The target is the SCP2 sterol-binding domain-containing protein from a Nitrososphaeria archaeon.

Target sequence: MMISELLSILKKIVEDVNSDYVTKKILPSESLVIELRATDDGSVYYVEIGGNGLRILDKFEGQPESIIISNSENLVKLLKGELDPVKAFFFGKVKVEGSLDIAYILHERFKDYQRVRRL

Starting minibinder sequence: SERRELEEDALAALFALLLEKGAKPGDIRSVRFNDDDTATFRFKGRTYTVPAPLDLDYEELEDEVRNNPFLREFEFTDEEIRELYDAIQRLKRQ

Predicted complex (target, then binder):
């Protein structure tokens, strides 16, 4: 069974952030959930972000703070820092439902991580 | 196309600066590029037009930022105008 590149990168980010005390400290103190929705294969991933780290959730019945919707390729590029989120949002490469402000804040907090960790 | 990428990248640099100055991502909508080297978008329900790709000499960019009905409301500092100019020059060299 092939694991999608998107899921593989999410798992790598979760592992790296959870193992690195300094990177954990940039996370928001209150927990929140972001949904990633891949339009090309219908995959949906919920990521819990807060306090003590990151976690990919198997199920989530609440309301995510933001839902980021695109094809898998663009979501992968976004997570790797290869796609500018401002360009992606305003020129239609991703759609964001829910809090745009939260999505932007999370991106800004993870810029240093992406630069240092080389995803 | 290469021209369209520059147009998008330059406008994204402008939008990133507006977000730093207090605009919300949801304030900016319906972006389109026109045949006359301008881009039109909605900001808080009103329609505005700026040059695209903002490939202007420094003095021209400063004049546009200070006089454009939309951009002048953000009261860009000289440093912010320099940052925008430098960002666009870097995009041209890619």
């Amino acid at each position: 069974m092939m694991i999608s590149e998107l899921l593989s990168i999410l798992k790598k980010i979760v592992e790296d952030v959870n193992s690195d005390y300094v990177t954990k400290k940039i996370l928001p103190s209150e927990s929140l959930v972001i949904e990633l929705r891949a339009t090309d294969d219908g995959s949906v991933y919920y990521v819990e972000i807060g306090g003590n780290g990151l976690r990919i959730l198997d199920k989530f019945e609440g309301q995510p703070e933001s839902i980021i919707i695109s094809n898998s390729e663009n979501l992968v590029k976004l997570l790797k820092g290869e796609l500018d989120p401002v360009k992606a949002f305003f020129f239609g490469k991703v759609k964001v439902e829910g809090s745009l402000d939260i999505a932007y804040i999370l991106h800004e907090r993870f810029k240093d991580y992406q630069r240092v960790r080389r995803l | 196309s290469e021209r369209r990428e520059l147009e998008e990248d330059a406008l994204a640099a402008l939008f990133a600066l507006l977000l730093e100055k207090g605009a919300k991502p949801g304030d900016i909508r319906s972006v389109r590029f026109n045949d006359d080297d301008t881009a039109t978008f909605r900001f808080k329900g009103r329609t505005y037009t700026v040059p695209a790709p903002l490939d202007l000499d420094y003095e021209e960019l400063e004049d546009e930022v200070r006089n454009n009905p939309f951009l002048r409301e953000f009261e860009f500092t000289d440093e912010e105008i320099r940052e925008l100019y430098d960002a666009i020059q870097r995009l041209k060299r890619q």

All structures and changes in binding described here are computational predictions, not measurements.

## Trial 1: Positions 8, 9, 12 and 19

Changing the binder's E to V at position 8, D to W at position 9, A to N at position 12 and L to F at position 19 is predicted to destabilize the complex. In the starting design, these first-helix residues meet the target's F91 (E8), K87 (D9 and A12) and Y104 (L19). The variant has no reliable placement. Tryptophan cannot reproduce D9's salt bridge to K87, but any of the changes could contribute. The starting design remains the parent, the best design so far.

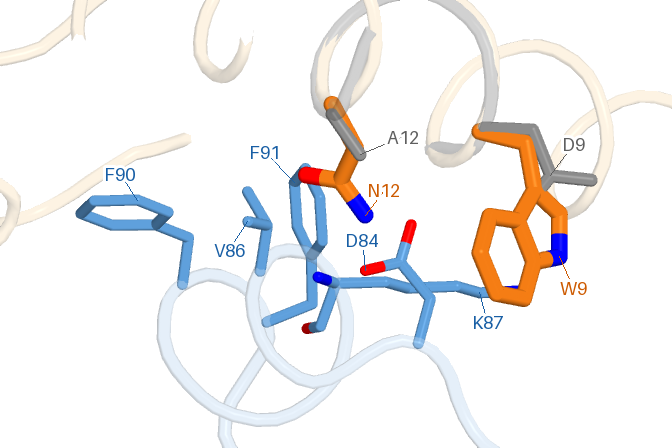
D to W at position 9 and A to N at position 12, overlaid on the parent's pose near K87 and F91, with old side chains gray, new ones orange and target residues blue. These views use one predicted model apiece and draw its polar contacts as dashes; the text follows the consensus of the predictions, so the two can differ.

## Trial 2: Position 8

With E to L at position 8 alone, the design underperforms in silico. The binder's E8 rests against the target's F91, seemingly a good neighbor for leucine, yet the variant's binding geometry is uncertain. Greater hydrophobicity is evidently not enough here, and E8 stays.

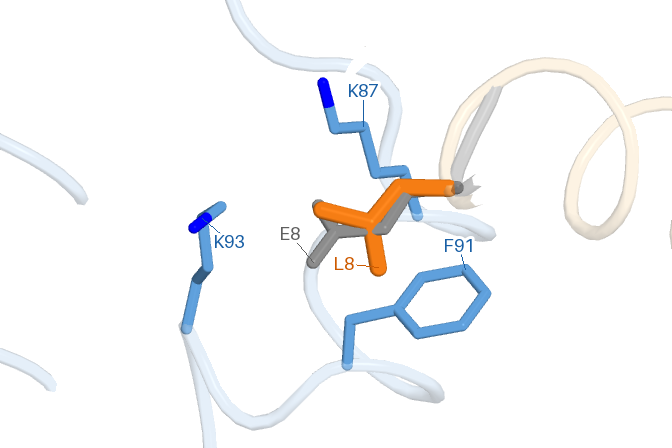
E to L at position 8, overlaid on the parent's pose beside the target's K87, F91 and K93.

## Trial 3: Positions 5, 19, 24 and 28

A variant with E to L at position 5, L to V at position 19, K to Q at position 24 and I to L at position 28 is expected to be a weaker binder. The parent's E5 forms a salt bridge with the target's K87, while L19 meets Y104, K24 grazes D101 and I28 lies against F90. No dependable arrangement emerges for the variant. Lost charge pairing and altered nonpolar shapes are both plausible causes, and the changes are dropped.

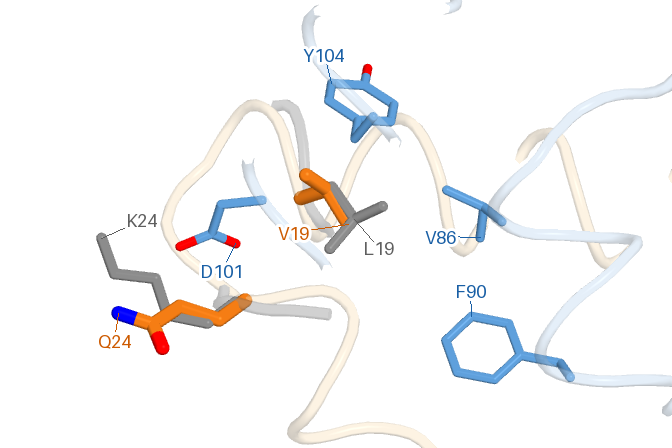
L to V at position 19 and K to Q at position 24, with the target's Y104 and D101.

## Trial 4: Position 33

Changing F to Y at position 33 leaves predicted stability about the same. Either ring, projecting from the binder's first strand, contacts the target's F91, so the added hydroxyl seems tolerated. New contacts from the binder's E8 to the target's K93 and from V31 to F90 bring no clear benefit. The parent keeps F33.

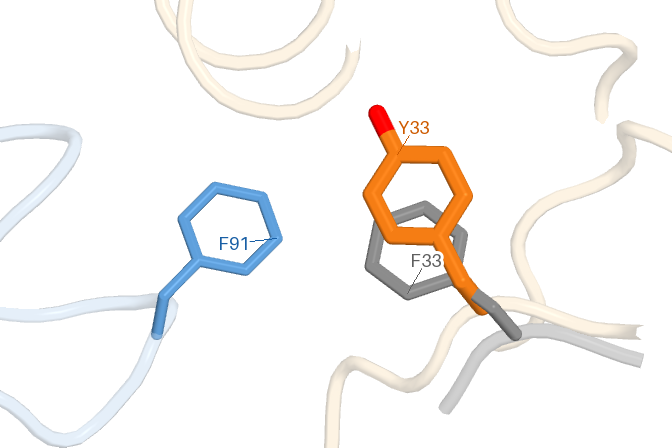
F to Y at position 33, beside the target's F91.

## Trial 5: Position 16

The change from A to N at position 16 is predicted to stabilize the complex. Alanine, on the first helix, only brushes the target's V86. Asparagine settles against V86 and hydrogen-bonds to D84 in a target loop, probably helping because it adds both reach and a donor for that carboxylate. Elsewhere, the binder's E5 and E8 gain salt bridges to the target's K93 and F15 gains contact with F91, while A12 loses its hold on K87. This variant becomes the parent.

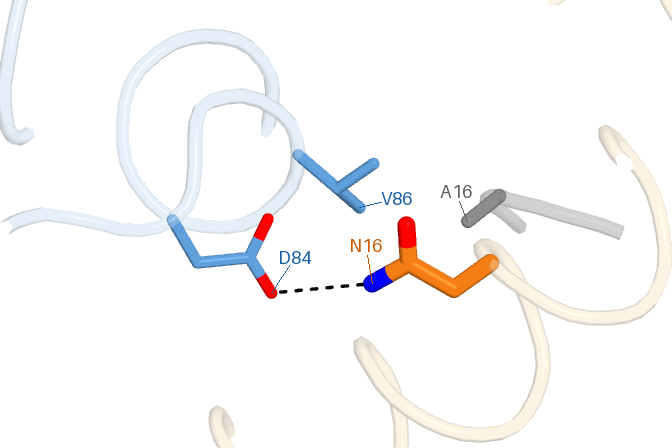
A to N at position 16, with the target's D84 and V86.

## Trial 6: Position 9

With D to Y at position 9, the design is expected to be a much weaker binder. The parent's D9 forms a salt bridge with the target's K87, whereas the tyrosine variant cannot be placed with confidence. This isolated change suggests that the charge pair matters, although the bulky ring may also interfere. D9 stays.

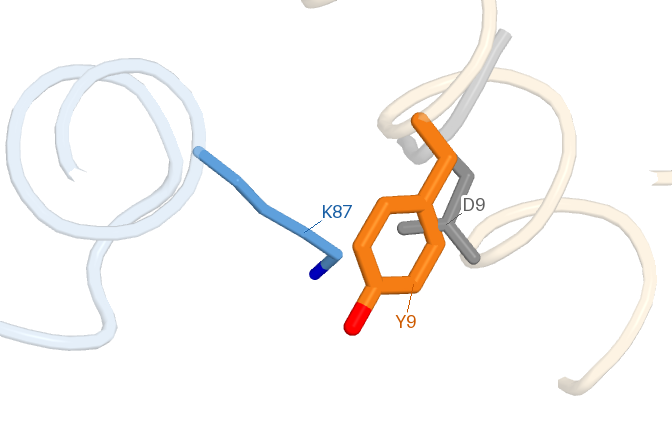
D to Y at position 9, near the target's K87.

## Trial 7: Position 8

Changing E to M at position 8 underperforms in silico. Glutamate contacts the target's F91 and, in this parent, forms a salt bridge with K93. Methionine keeps F91 and adds contact with K87 but gives up the bridge. As with leucine, an uncharged side chain seems a poorer match for this site, and E8 is retained.

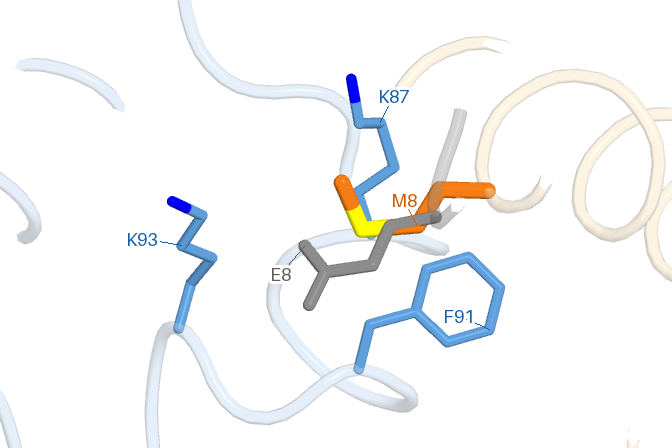
E to M at position 8, among the target's K87, F91 and K93.

## Trial 8: Position 25

Replacing P with G at position 25 is predicted to destabilize the complex greatly. Proline sits in a binder loop against the target's L100 and Y104, and without it the model finds no convincing placement. Glycine offers no side chain and frees the backbone, so it likely sacrifices both nonpolar contact and loop rigidity. The parent is unchanged.

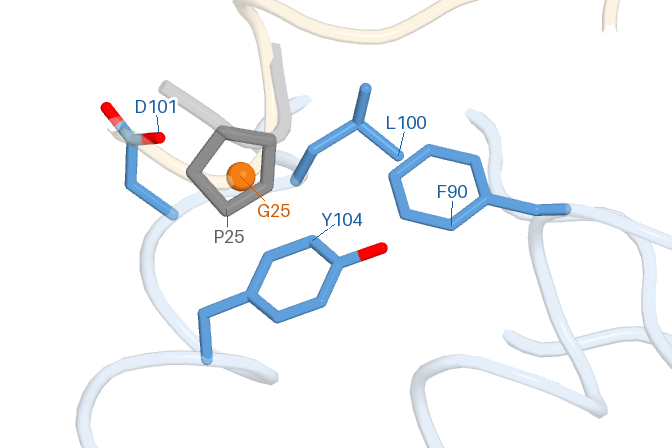
P to G at position 25, with the target's F90, L100, D101 and Y104.

## Trial 9: Position 8

A much weaker binder is expected from E to D at position 8. Glutamate reaches the target's F91 and K93, while the aspartate variant has no well-defined bound position. Since the charge is the same, the missing methylene may matter for reach, and aspartate also suits helices less well. E8 stays.

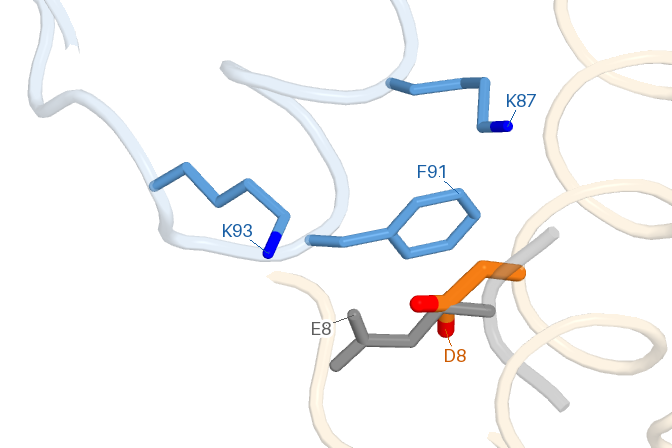
E to D at position 8, near the target's K87, F91 and K93.

## Trial 10: Position 5

The same change, E to D, at position 5 performs about level with the parent in silico. The binder's E5 forms salt bridges with the target's K87 and K93, which the shorter D5 only skims. Meanwhile, the binder's D9 lies closer against K87. Either this compensates or the E5 bridges contribute little. The parent keeps E5.

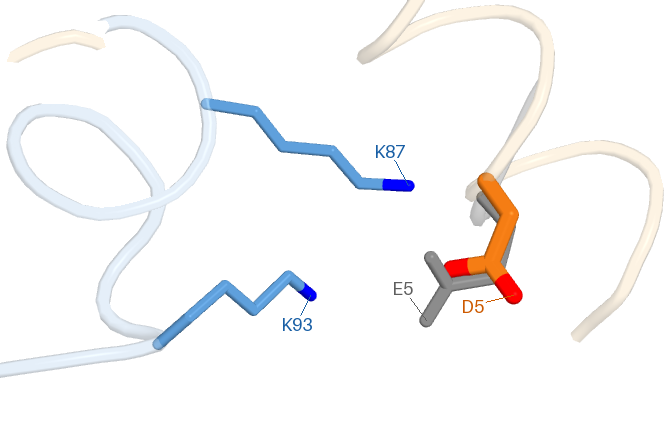
E to D at position 5, with the target's K87 and K93.

## Trial 11: Positions 12, 16, 24 and 28

Together, A to E at position 12, N to V at position 16, K to W at position 24 and I to F at position 28 are predicted to destabilize the complex severely. The parent's A12 lightly borders the target's D84, V86, K87 and F91. N16 meets D84 and V86, K24 grazes D101, and I28 contacts F90. The variant's placement is unresolved. Valine cannot preserve the hydrogen bond to D84, and the larger side chains may crowd the interface. None of the changes is kept.

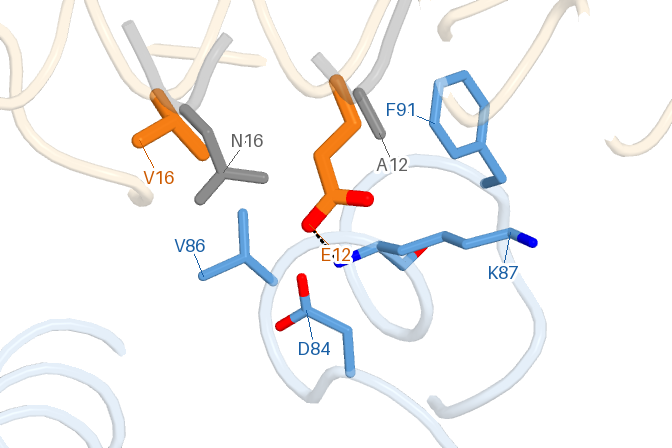
A to E at position 12 and N to V at position 16, with the target's D84, V86, K87 and F91.

## Trial 12: Position 25

With P to M at position 25, the design outperforms the parent in silico. Methionine retains proline's contacts with the target's L100 and Y104 and extends to F89 and F90. Its backbone, which has the amide hydrogen that proline lacks, also hydrogen-bonds to the target's D101. Given glycine's result, fuller coverage of this hydrophobic patch is a likelier explanation than backbone freedom alone. Elsewhere, the binder's A12 regains the target's K87, while E5 loses K93 and F15 loses F91. This variant is the new parent.

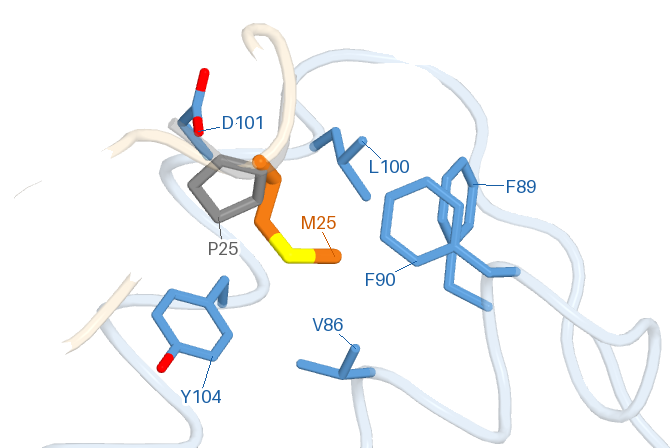
P to M at position 25, with the target's F89, F90, L100, D101 and Y104.

## Trial 13: Position 31

Changing V to A at position 31 is expected to give a weaker binder. From a binder loop, valine touches the target's F90 and F91, but alanine reaches only F91. The binder's E5 recovers its salt bridge with the target's K93, which apparently does not make up for the lost aromatic contact. V31 stays.

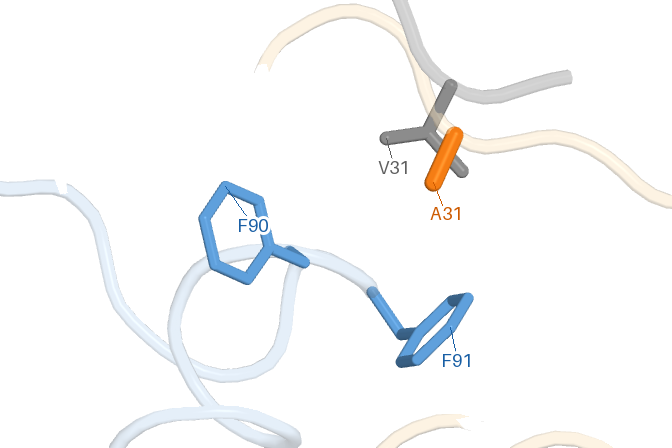
V to A at position 31, beside the target's F90 and F91.

## Trial 14: Position 12

A large destabilization is predicted for A to P at position 12. The binder's A12 lies against the target's K87, and the proline variant has no trustworthy placement. Proline cannot donate a helical backbone hydrogen bond, so it probably distorts the helix that presents D9, F15 and N16 to the target. A12 is retained.

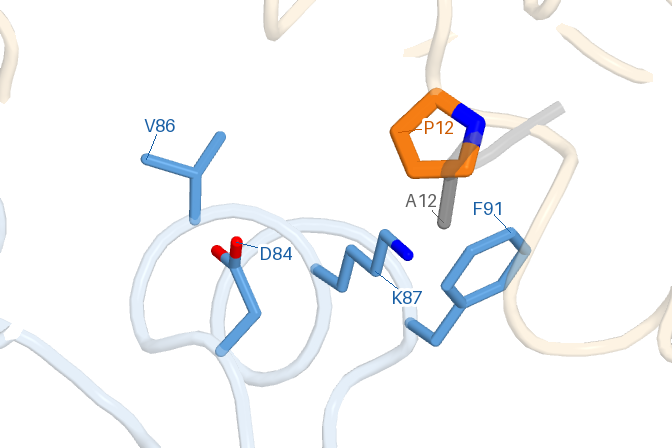
A to P at position 12, near the target's D84, V86, K87 and F91.

## Trial 15: Positions 6, 11, 26 and 33

Combining L to K at position 6, L to V at position 11, G to S at position 26 and F to V at position 33 is expected to produce a stronger binder. Position 6 makes no consistent target contact before or after, and both new valines preserve contact with the target's F91. In the binder loop, G26 only skims the target's D101, whereas S26 hydrogen-bonds to it through both backbone and side chain. That pairing is an appealing explanation, but no variant isolates it. All four changes pass into the new parent.

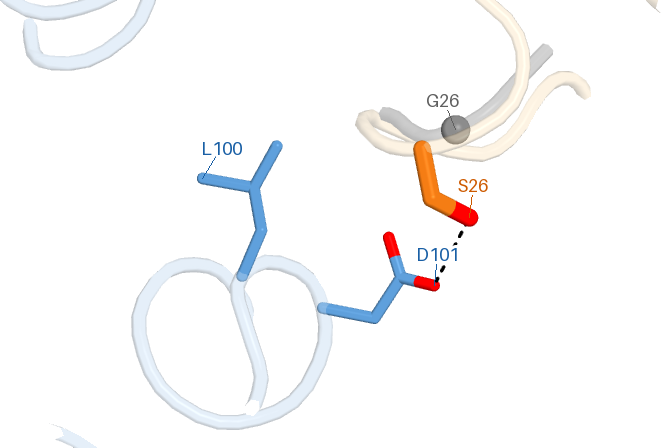
G to S at position 26, with the target's L100 and D101.

## Trial 16: Positions 12, 25, 29 and 33

The set of A to S at position 12, M to I at position 25, R to Y at position 29 and V to P at position 33 underperforms in silico. Serine keeps alanine's contact with the target's K87. Isoleucine still meets the target's F90, L100, D101 and Y104, but loses V86 and F89, which this parent's M25 reaches, along with the backbone hydrogen bond to D101.

Y29 only grazes the target's F90, where R29 has no steady contact, and P33 loosens the contact with F91. Reduced nonpolar coverage may outweigh a new salt bridge from the binder's K24 to D101, though the blame cannot be apportioned. The parent stands.

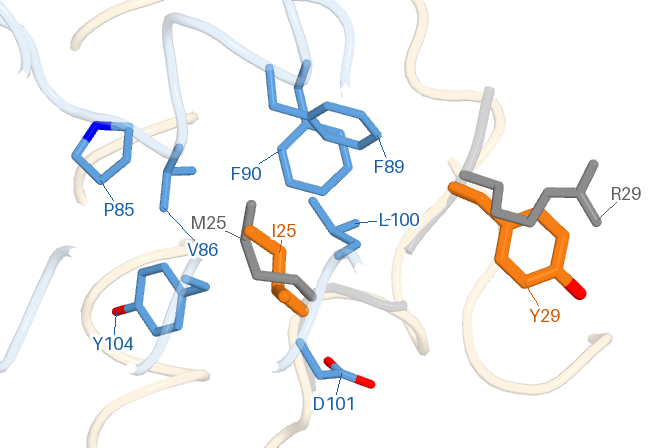
M to I at position 25 and R to Y at position 29, with the target's V86, F89, F90, L100, D101 and Y104.

## Trial 17: Positions 12, 19, 24 and 26

Changing A to W at position 12, L to D at position 19, K to E at position 24 and S to M at position 26 is predicted to destabilize the complex sharply. The parent's A12 meets the target's K87, L19 meets Y104, and K24 and S26 engage D101. The variant cannot be positioned reliably. Possible causes include crowding by tryptophan, a charge in place of a nonpolar contact, repulsion from D101 and loss of serine's hydroxyl. The set is discarded.

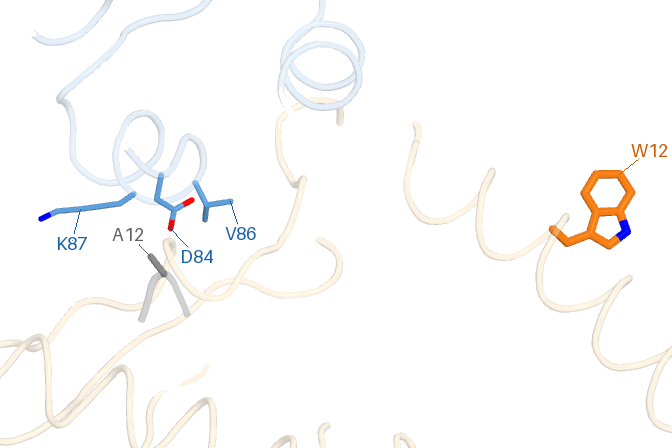
A to W at position 12, overlaid on the parent's pose near the target's D84, V86 and K87.

## Trial 18: Positions 8, 19, 24 and 25

With E to D at position 8, L to K at position 19, K to L at position 24 and M to T at position 25, the design underperforms by a wide margin in silico. The parent uses E8 against the target's F91, L19 against Y104, K24 against D101 and M25 across the hydrophobic patch. No clear bound arrangement is found for the variant. D8 is already costly alone in an earlier parent, so this result says little about the other changes. None is carried forward.

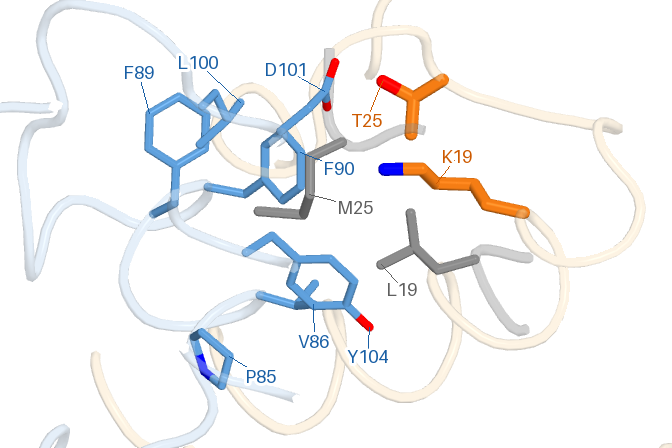
M to T at position 25 and L to K at position 19, overlaid on the parent's pose near the target's F89, F90, L100 and Y104.

## Trial 19: Position 8

Reversing the charge with E to K at position 8 leaves predicted stability essentially unchanged. Both side chains lie against the target's F91, and E8 has no salt bridge to lose in this parent. Alongside the leucine, methionine and aspartate results, this suggests that the site suits a long aliphatic stem with a charged tip of either sign, though the parents differ. E8 stays.

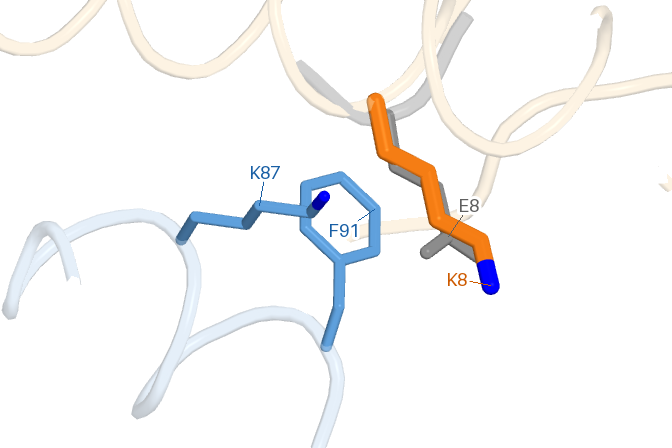
E to K at position 8, with the target's K87 and F91.

## The final design and the target's preferences

The best design comes from trial 15. It carries K6, V11, N16, M25, S26 and V33, and is expected to be a much stronger binder than the starting design, with a confidently modelled interface.

Final sequence: SERREKEEDAVAALFNLLLEKGAKMSDIRSVRVNDDDTATFRFKGRTYTVPAPLDLDYEELEDEVRNNPFLREFEFTDEEIRELYDAIQRLKRQ

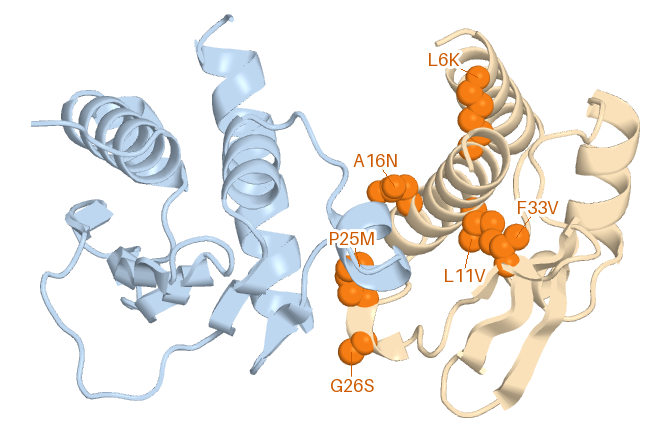
The final complex, with the target pale blue, the binder pale orange and side chains that differ from the start as orange spheres.

The predictions favor broad nonpolar coverage of the target's V86, F89, F90, F91, L100 and Y104. Single changes support a long, flexible hydrophobic residue at binder position 25 and valine over alanine at position 31. The binder's V11, F15, L19, I28 and V33 complete this surface, although their individual contributions are less certain.

Around that patch, the predictions favor matched polar partners: binder D9 for the target's K87, N16 for D84 and, with evidence only from a combined change, S26 for D101. Binder position 8 does best with a long charged side chain beside F91, while position 5 tolerates either acidic residue.

The changes to avoid, by these predictions, are an aromatic ring in place of D9, a short or purely hydrophobic residue at position 8, proline at position 12, and trimming the side chains at positions 25 and 31.